# Side-chain replacements in a minibinder against ATP synthase subunit delta

The site on ATP synthase subunit delta from *Mesomycoplasma hyopneumoniae* posed a mixed chemical problem: a binder had to cover aliphatic side chains and a loop phenylalanine while accommodating the amides and charges around them. All structures were computed, and each reported effect reflects a model's assessment of the interface rather than a measurement.

Target sequence: MYLYKKNYYGYAESLLDISISENNVEKYINDCFFILSIIQNNQVLILLFKSHFVGKQEKFNIIDKIFSAKIEKILVNFLKVIAKNNLFLHYKQILLKYIKLANSHLSQTWGEIETAFPISSVMTSSFESILSKKLGKKVHLRHKINSKLISGIRIIVDNQIFENSLFSELKLLKQNLKKHLITKNDL

Starting 89-residue minibinder: GDDDDDDSSYEEMAEELGEEYGVDPSTILIAVLAIKIFKKNPEELKEFYKAVKKLYKKLKKEIEESGDDASDEQKEQLKVLEVLLKVMN

Predicted structure:
């Protein structure tokens, strides 16, 4: 029975409603990334919260000790609720679902820019700005290097592959980037 | 009194272990909390030790496979797991 999966989505939806009512959605997104990072880098926490030997009050005290000064208080309480309901092993799915819902609410989207070589954060921001203007929503690009990429650059956002400029600005950026590739490649 | 019974006791123990083993006290605090909880029951401590050992081996392999790309956070976590294994043994 997949009853736990249905509860995951409900918790994320409730957190979204709270963050909207506080007009604080972006802060909650950042706090969710912080929580994900802390647990990834301290995986003993998973062992603690998995254990039936560790009582609920002990789990709450651990959550307070680690997070109470660093994230929104409602998120601290949210973590306690998911621990209390024996859902902590699903923290990642719940928080990632919140981030997805929150990004949709803010009219944001995540895309990917792949390049055969490193690019600056300034260049990445330029692509984000152009795509944001084109798509009518804030675009965030995750950069990956793919040395086997024949074209040298590929942008994927909203299930669209961006190879041809839809704006003169994007076309100019692609042209400048291709110049960089030619000068880096030995002829 | 017994420093193990309050919040300053956990932080003090984290400072001591951090100095002794060369790890940042803030990163070892979670390990200190785990030790204080699981030491209350020998069978639970034994199961926790086995789980930490699995986690240590997995993380060590991940760091070795990453080479120079391994993050400072991964390396610090490995040190903390090493301390846990030593203290529990």
């Amino acid at each position: 029975m997949y009853l736990y999966k249905k509860n995951y989505y409900g918790y994320a939806e409730s957190l979204l409603d709270i963050s909207i009512s506080e007009n604080n959605v972006e802060k909650y997104i950042n706090d969710c990334f912080f929580i994900l990072s802390i647990i990834q880098n301290n995986q003993v926490l998973i062992l603690l919260f998995k254990s039936h030997f560790v009582g609920k009050q002990e789990k709450f005290n651990i959550i307070d000790k680690i997070f109470s000064a660093k994230i929104e208080k409602i998120l601290v309480n949210f973590l306690k609720v998911i621990a209390k309901n024996n859902l902590f092993l699903h923290y990642k799915q719940i928080l990632l679902k919140y981030i997805k819902l929150a990004n949709s609410h803010l009219s944001q989207t995540w895309g990917e820019i792949e390049t055969a070589f490193p690019i600056s954060s300034v260049m990445t921001s330029s692509f984000e700005s152009i795509l944001s203007k084109k798509l009518g929503k804030k675009v965030h690009l995750r950069h990956k290097i793919n040395s086997k990429l024949i074209s040298g650059i590929r942008i994927i956002v909203d299930n669209q592959i961006f190879e041809n400029s839809l704006f003169s600005e994007l076309k100019l950026l692609k042209q400048n980037l291709k110049k960089h590739l030619i000068t880096k490649n030995d002829l | 009194g017994d420093d193990d019974d309050d919040d300053s006791s956990y932080e003090e123990m984290a400072e001591e272990l951090g100095e002794e083993y060369g790890v940042d006290p803030s990163t070892i605090l979670i390990a200190v909390l785990a030790i204080k909880i699981f030491k209350k029951n020998p069978e639970e401590l034994k199961e926790f030790y086995k789980a930490v050992k699995k986690l240590y081996k997995k993380l060590k392999k991940e760091i070795e496979e990453s080479g120079d790309d391994a993050s400072d956070e991964q390396k610090e976590q490995l040190k903390v797991l090493e301390v846990l294994l030593k203290v529990m043994n």

Each mutant was made from the template, meaning the best design up to that point.

## S9K, E44A and Q77N

With these replacements, predicted affinity fell. In binder helix 4, the shorter N77 still touched target N41 but lost the hydrogen bond that Q77 made to the target Q43 backbone. Binder A44 kept its contact with target F53, although neighbouring contacts with that ring shifted, and position 9 had no steady partner before or after. Reduced reach at position 77 may have contributed.

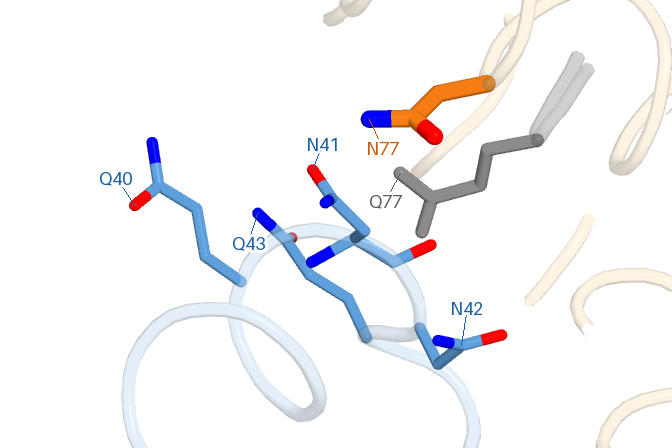
Q77N near target Q40, N41, N42 and Q43, with the old side chain gray, the new one orange and target residues blue. Dashes in these pictures mark polar contacts in a single prediction; the text goes by what most predictions agree on, which may be fewer bonds.

## F48M

This mutant was predicted to be a much weaker binder than the template. F48 in binder helix 3 had rested against target V44 and L47; with methionine, the complex could not be modelled reliably. A flexible chain was probably a poor substitute for the broad, rigid ring.

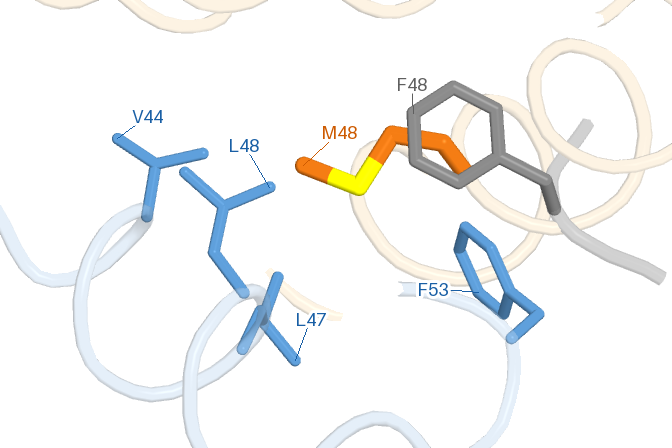
F48M with target V44, L47, L48 and F53.

## L55F

The computed effect of L55F on binding was strongly negative. L55 in binder helix 3 had lain against target Q43, whereas the mutant had no dependable placement. The larger ring may not have fitted the space available to leucine.

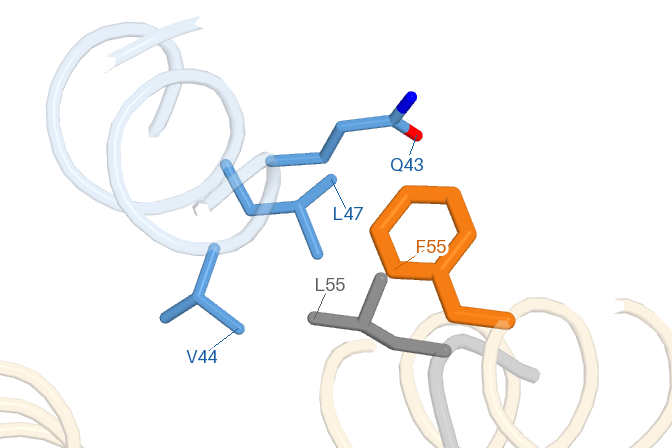
L55F with target Q43, V44 and L47.

## F48I

The predicted binding outlook for F48I was very unfavorable. No credible arrangement replaced the ring's packing against target V44 and L47. Together with the methionine result, this suggested that binder position 48 depended on size and shape as well as hydrophobicity.

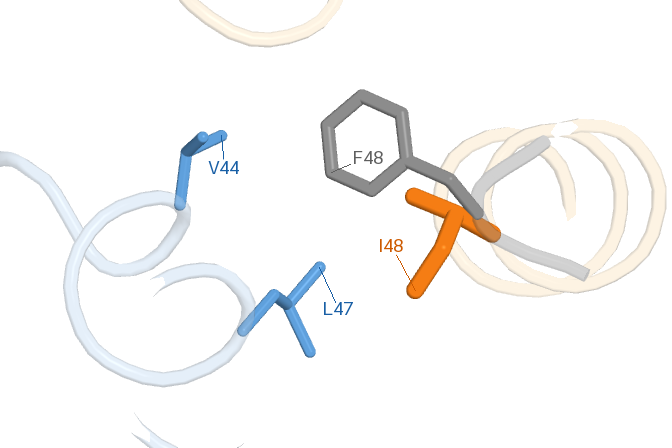
F48I overlaid on the template's pose, with target V44 and L47.

## E11K and E76N

In short, this pair was expected to bind better, and it became the template. In binder helix 1, E11 had formed a salt bridge with target K65; K11 had no steady partner, nor did either residue at position 76. Elsewhere, binder S26 gained a hydrogen bond to target K70, and binder T27 gained packing and a hydrogen bond with target N42. An adjusted fit of helix 2 may have outweighed the lost salt bridge, but neither replacement could be credited alone.

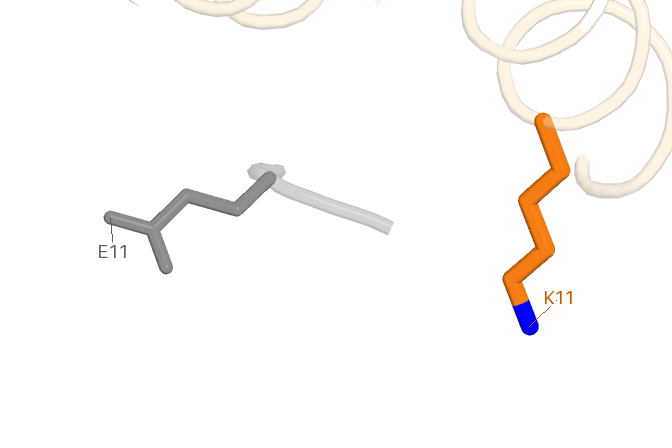
E11K, with the previous binder overlaid on the new pose and no target residue near enough to draw.

## L33G, F38Y and E44I

With these replacements, modelled affinity dropped sharply, and the binding geometry became uncertain. Binder L33 had covered target I62 and K65, binder F38 had met target L48, S51, F53 and V54, and binder E44 had flanked target F53. Glycine removes side-chain packing and tends to destabilize helices, although its share of the loss was not isolated.

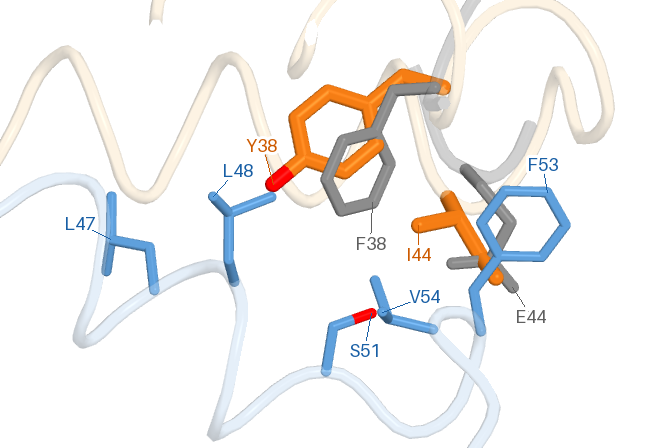
F38Y and E44I overlaid on the template's pose, with target L47, L48, S51, F53 and V54.

## V32I and E73S

Built from the same template, this mutant was computed to bind far more weakly. Binder E73 had packed against target N41, which the shorter serine scarcely reached. Position 32 made no steady target contact in either form, yet binder L33 and I37 lost target I62 and E58, respectively. Either the shortening or added bulk in helix 2 could have disturbed the fit.

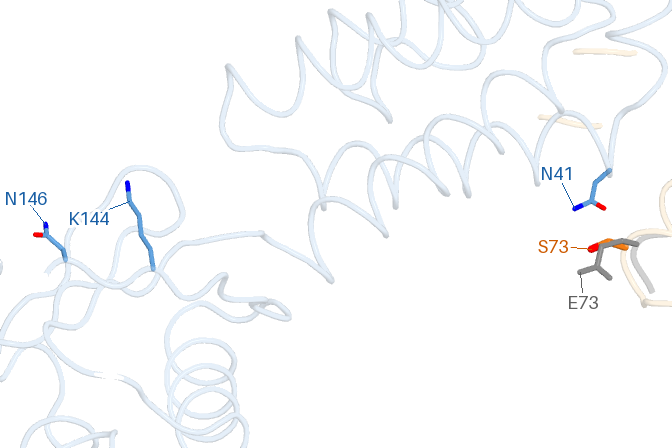
E73S with target N41, K144 and N146.

## I30W

I30W had a large negative effect on predicted binding. I30 in binder helix 2 had nestled among target N42, V44, L45 and I66, and the mutant yielded no trustworthy complex. The indole was probably too bulky for this closely surrounded position.

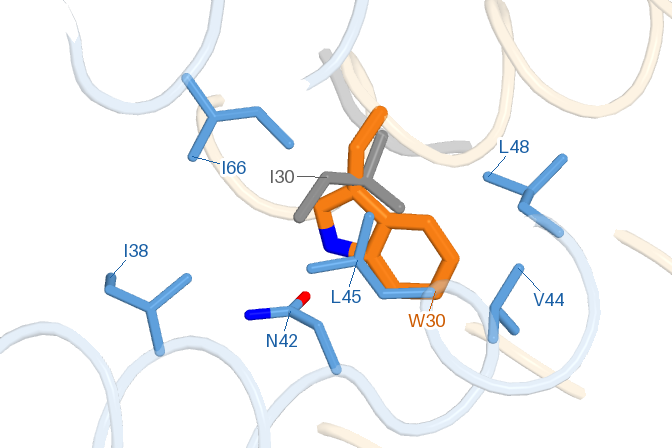
I30W overlaid on the template's pose, with target I38, N42, V44, L45, L48 and I66.

## N41D, E73A and Q77N

The computed prospects for binding were much poorer with this combination. Binder loop residue 41 still met target F53, while A73 touched target Q40 instead of N41. Binder N77 still bonded to the target backbone, at N42 in place of N41. Binder K40 gained a salt bridge to target E58, but the bond between binder S26 and target K70 disappeared. These mixed changes did not explain the size of the loss.

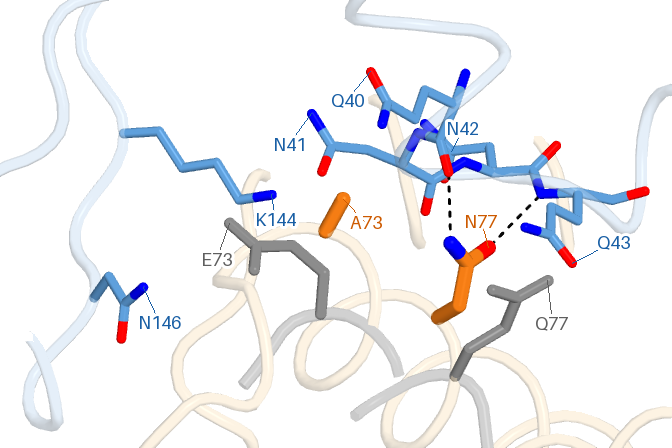
Q77N and E73A with target Q40, N41, N42, Q43, K144 and N146.

## E44L

Put briefly, E44L was predicted to bind much worse. E44 in binder helix 3 had leaned on target F53, but the leucine mutant could not be placed with confidence. Leucine ordinarily suits an aromatic neighbour, so that contact offered no clear explanation.

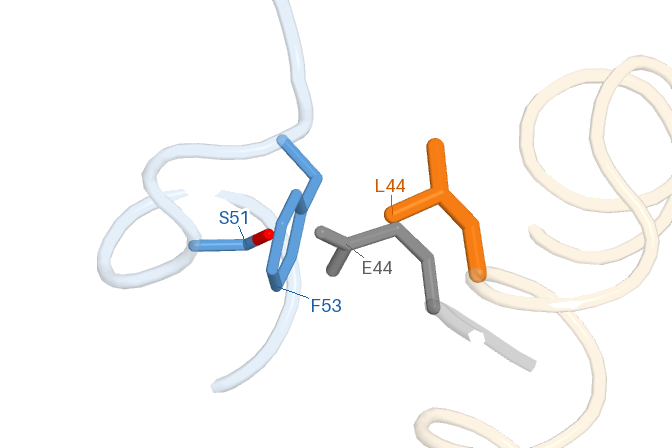
E44L with target S51 and F53.

## T27S

With T27S, predicted affinity rose, and the replacement joined E11K and E76N in the template. Serine in binder helix 2 preserved the hydrogen bond to target N42 while giving up threonine's packing there. Binder L55 and Q77 also lost packing with target V44 and Q43, respectively. The hydroxyl appeared sufficient, though the contacts did not account for the gain.

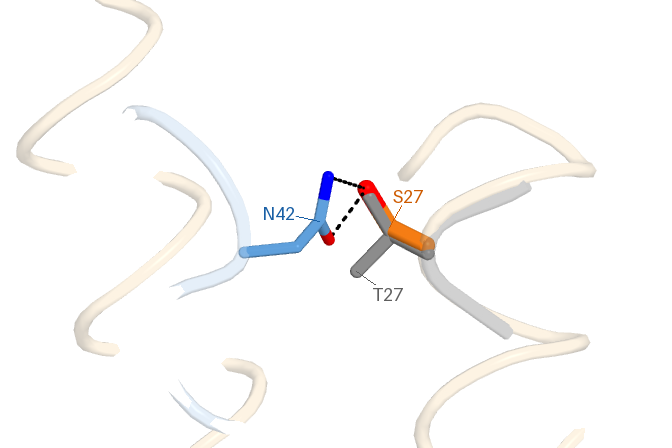
T27S with target N42.

## A51V

Relative to the new template, A51V was modelled as a far weaker binder. Both residues touched target L47 from binder helix 3. In the mutant, however, binder L29 lost target K65, and binder K36 came close to that like charge. The branched side chain may have nudged the helices into a less favorable position.

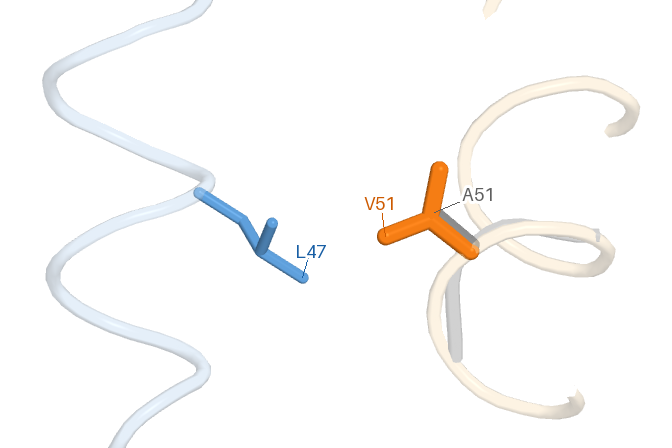
A51V beside target L47, with the previous binder overlaid on the new pose.

## S26I, I28V and L81Y

The predicted effect on binding was positive, and all three replacements were carried forward. Binder position 26 exchanged a hydrogen bond with target K70 for nonpolar contact with target I38. Binder Y81 settled against target V44, which L81 had only grazed, while position 28 remained without a steady partner. Binder Q77 gained a hydrogen bond to target N42 and lost those to the Q40 and Q43 backbone. Greater hydrophobic coverage plausibly helped, although the individual contributions were unresolved.

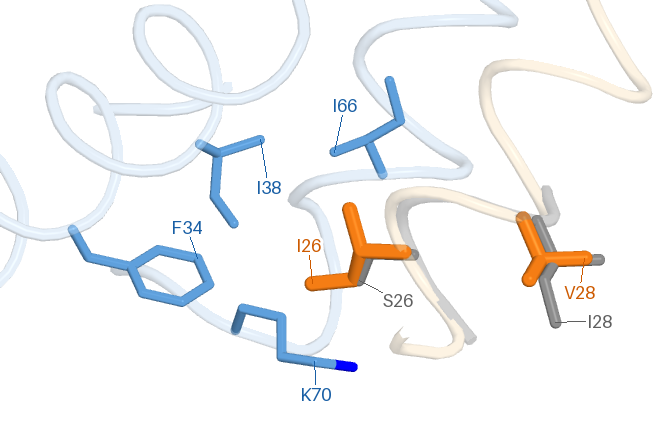
S26I and I28V with target F34, I38, I66 and K70.

## F38Y and E73S

The modelled binding outlook for this pair was unfavorable. Binder Y38 retained target L48, F53 and V54 and exchanged packing on S51 for a hydrogen bond. Binder S73 made a similar exchange at target N41, while binder Q77 lost its hydrogen bonds to target N42 and the N41 backbone. The new bonds may not have repaid those losses and the cost of removing water from polar groups.

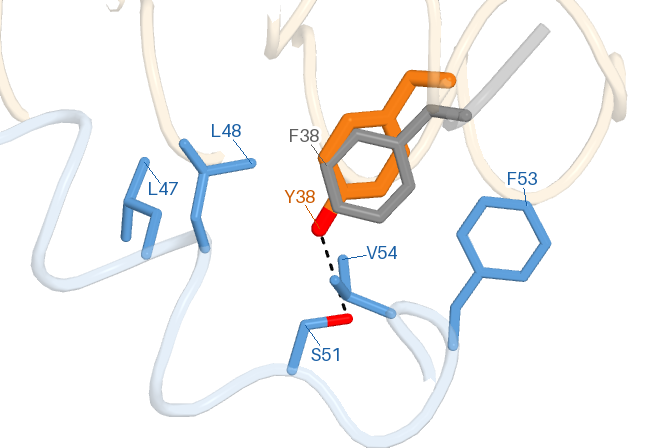
F38Y with target L47, L48, S51, F53 and V54.

## F38Y and Q77N

In brief, this mutant was expected to bind worse. Binder Y38 again bonded to target S51, this time losing V54. Binder N77 kept the bond to the target N41 backbone but lacked glutamine's packing and its bond to N42, while binder L33 gained target I62. Both replacements had appeared only in less favorable combinations, but neither was tested alone.

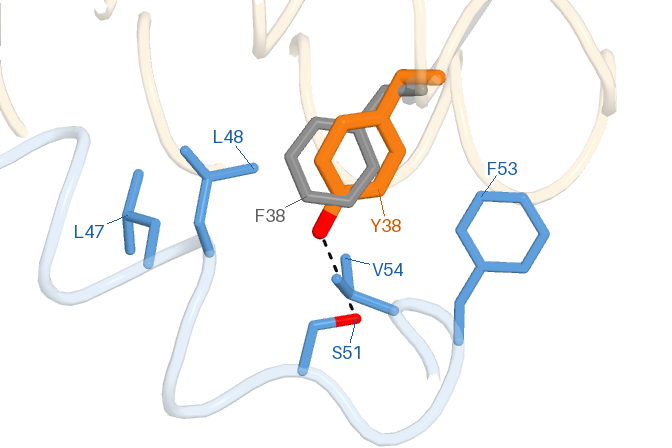
F38Y in the mutant also carrying Q77N, with target L47, L48, S51, F53 and V54.

## The resulting design and the target's preferences

The best design carried E11K, S26I, T27S, I28V, E76N and L81Y. It had a confidently modelled interface and was predicted to bind far better than the starting minibinder.

Final sequence: GDDDDDDSSYKEMAEELGEEYGVDPISVLIAVLAIKIFKKNPEELKEFYKAVKKLYKKLKKEIEESGDDASDEQKNQLKVYEVLLKVMN

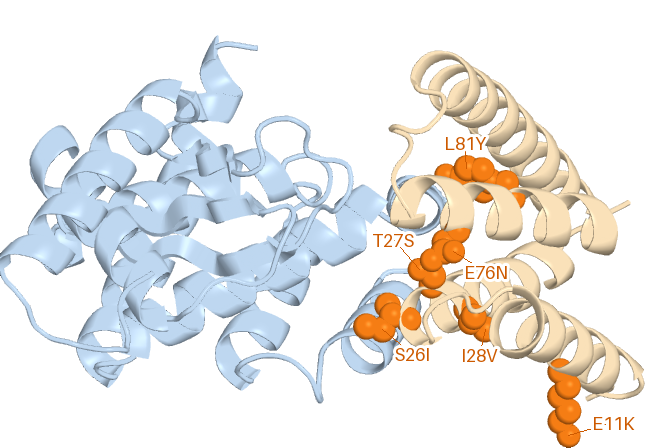
The final complex, with the target pale blue, the binder pale orange and side chains that differ from the start shown as orange spheres.

The predictions favored a closely fitted nonpolar face. On binder helix 2, I26, L29, I30, L33, A34, I37 and F38 covered the target surface that included I38, V44, L45, L48, F53, I62 and I66. On helix 3, they favored aromatic F48, small A51 and aliphatic L55 around target L47, with Y81 from helix 4 covering target V44. At the polar edge, the preferred design offered a small hydroxyl at position 27 and the long side chains of E73 and Q77 to target N41 and N42. The salt bridge from binder position 11 was dispensable.

The predictions disfavored extra bulk at binder positions 30, 51 and 55, loss of the ring at 48, and leucine in place of E44. With less certainty, because these replacements came only in combination, they also argued against glycine at 33, tyrosine at 38 and shorter side chains at 73 and 77.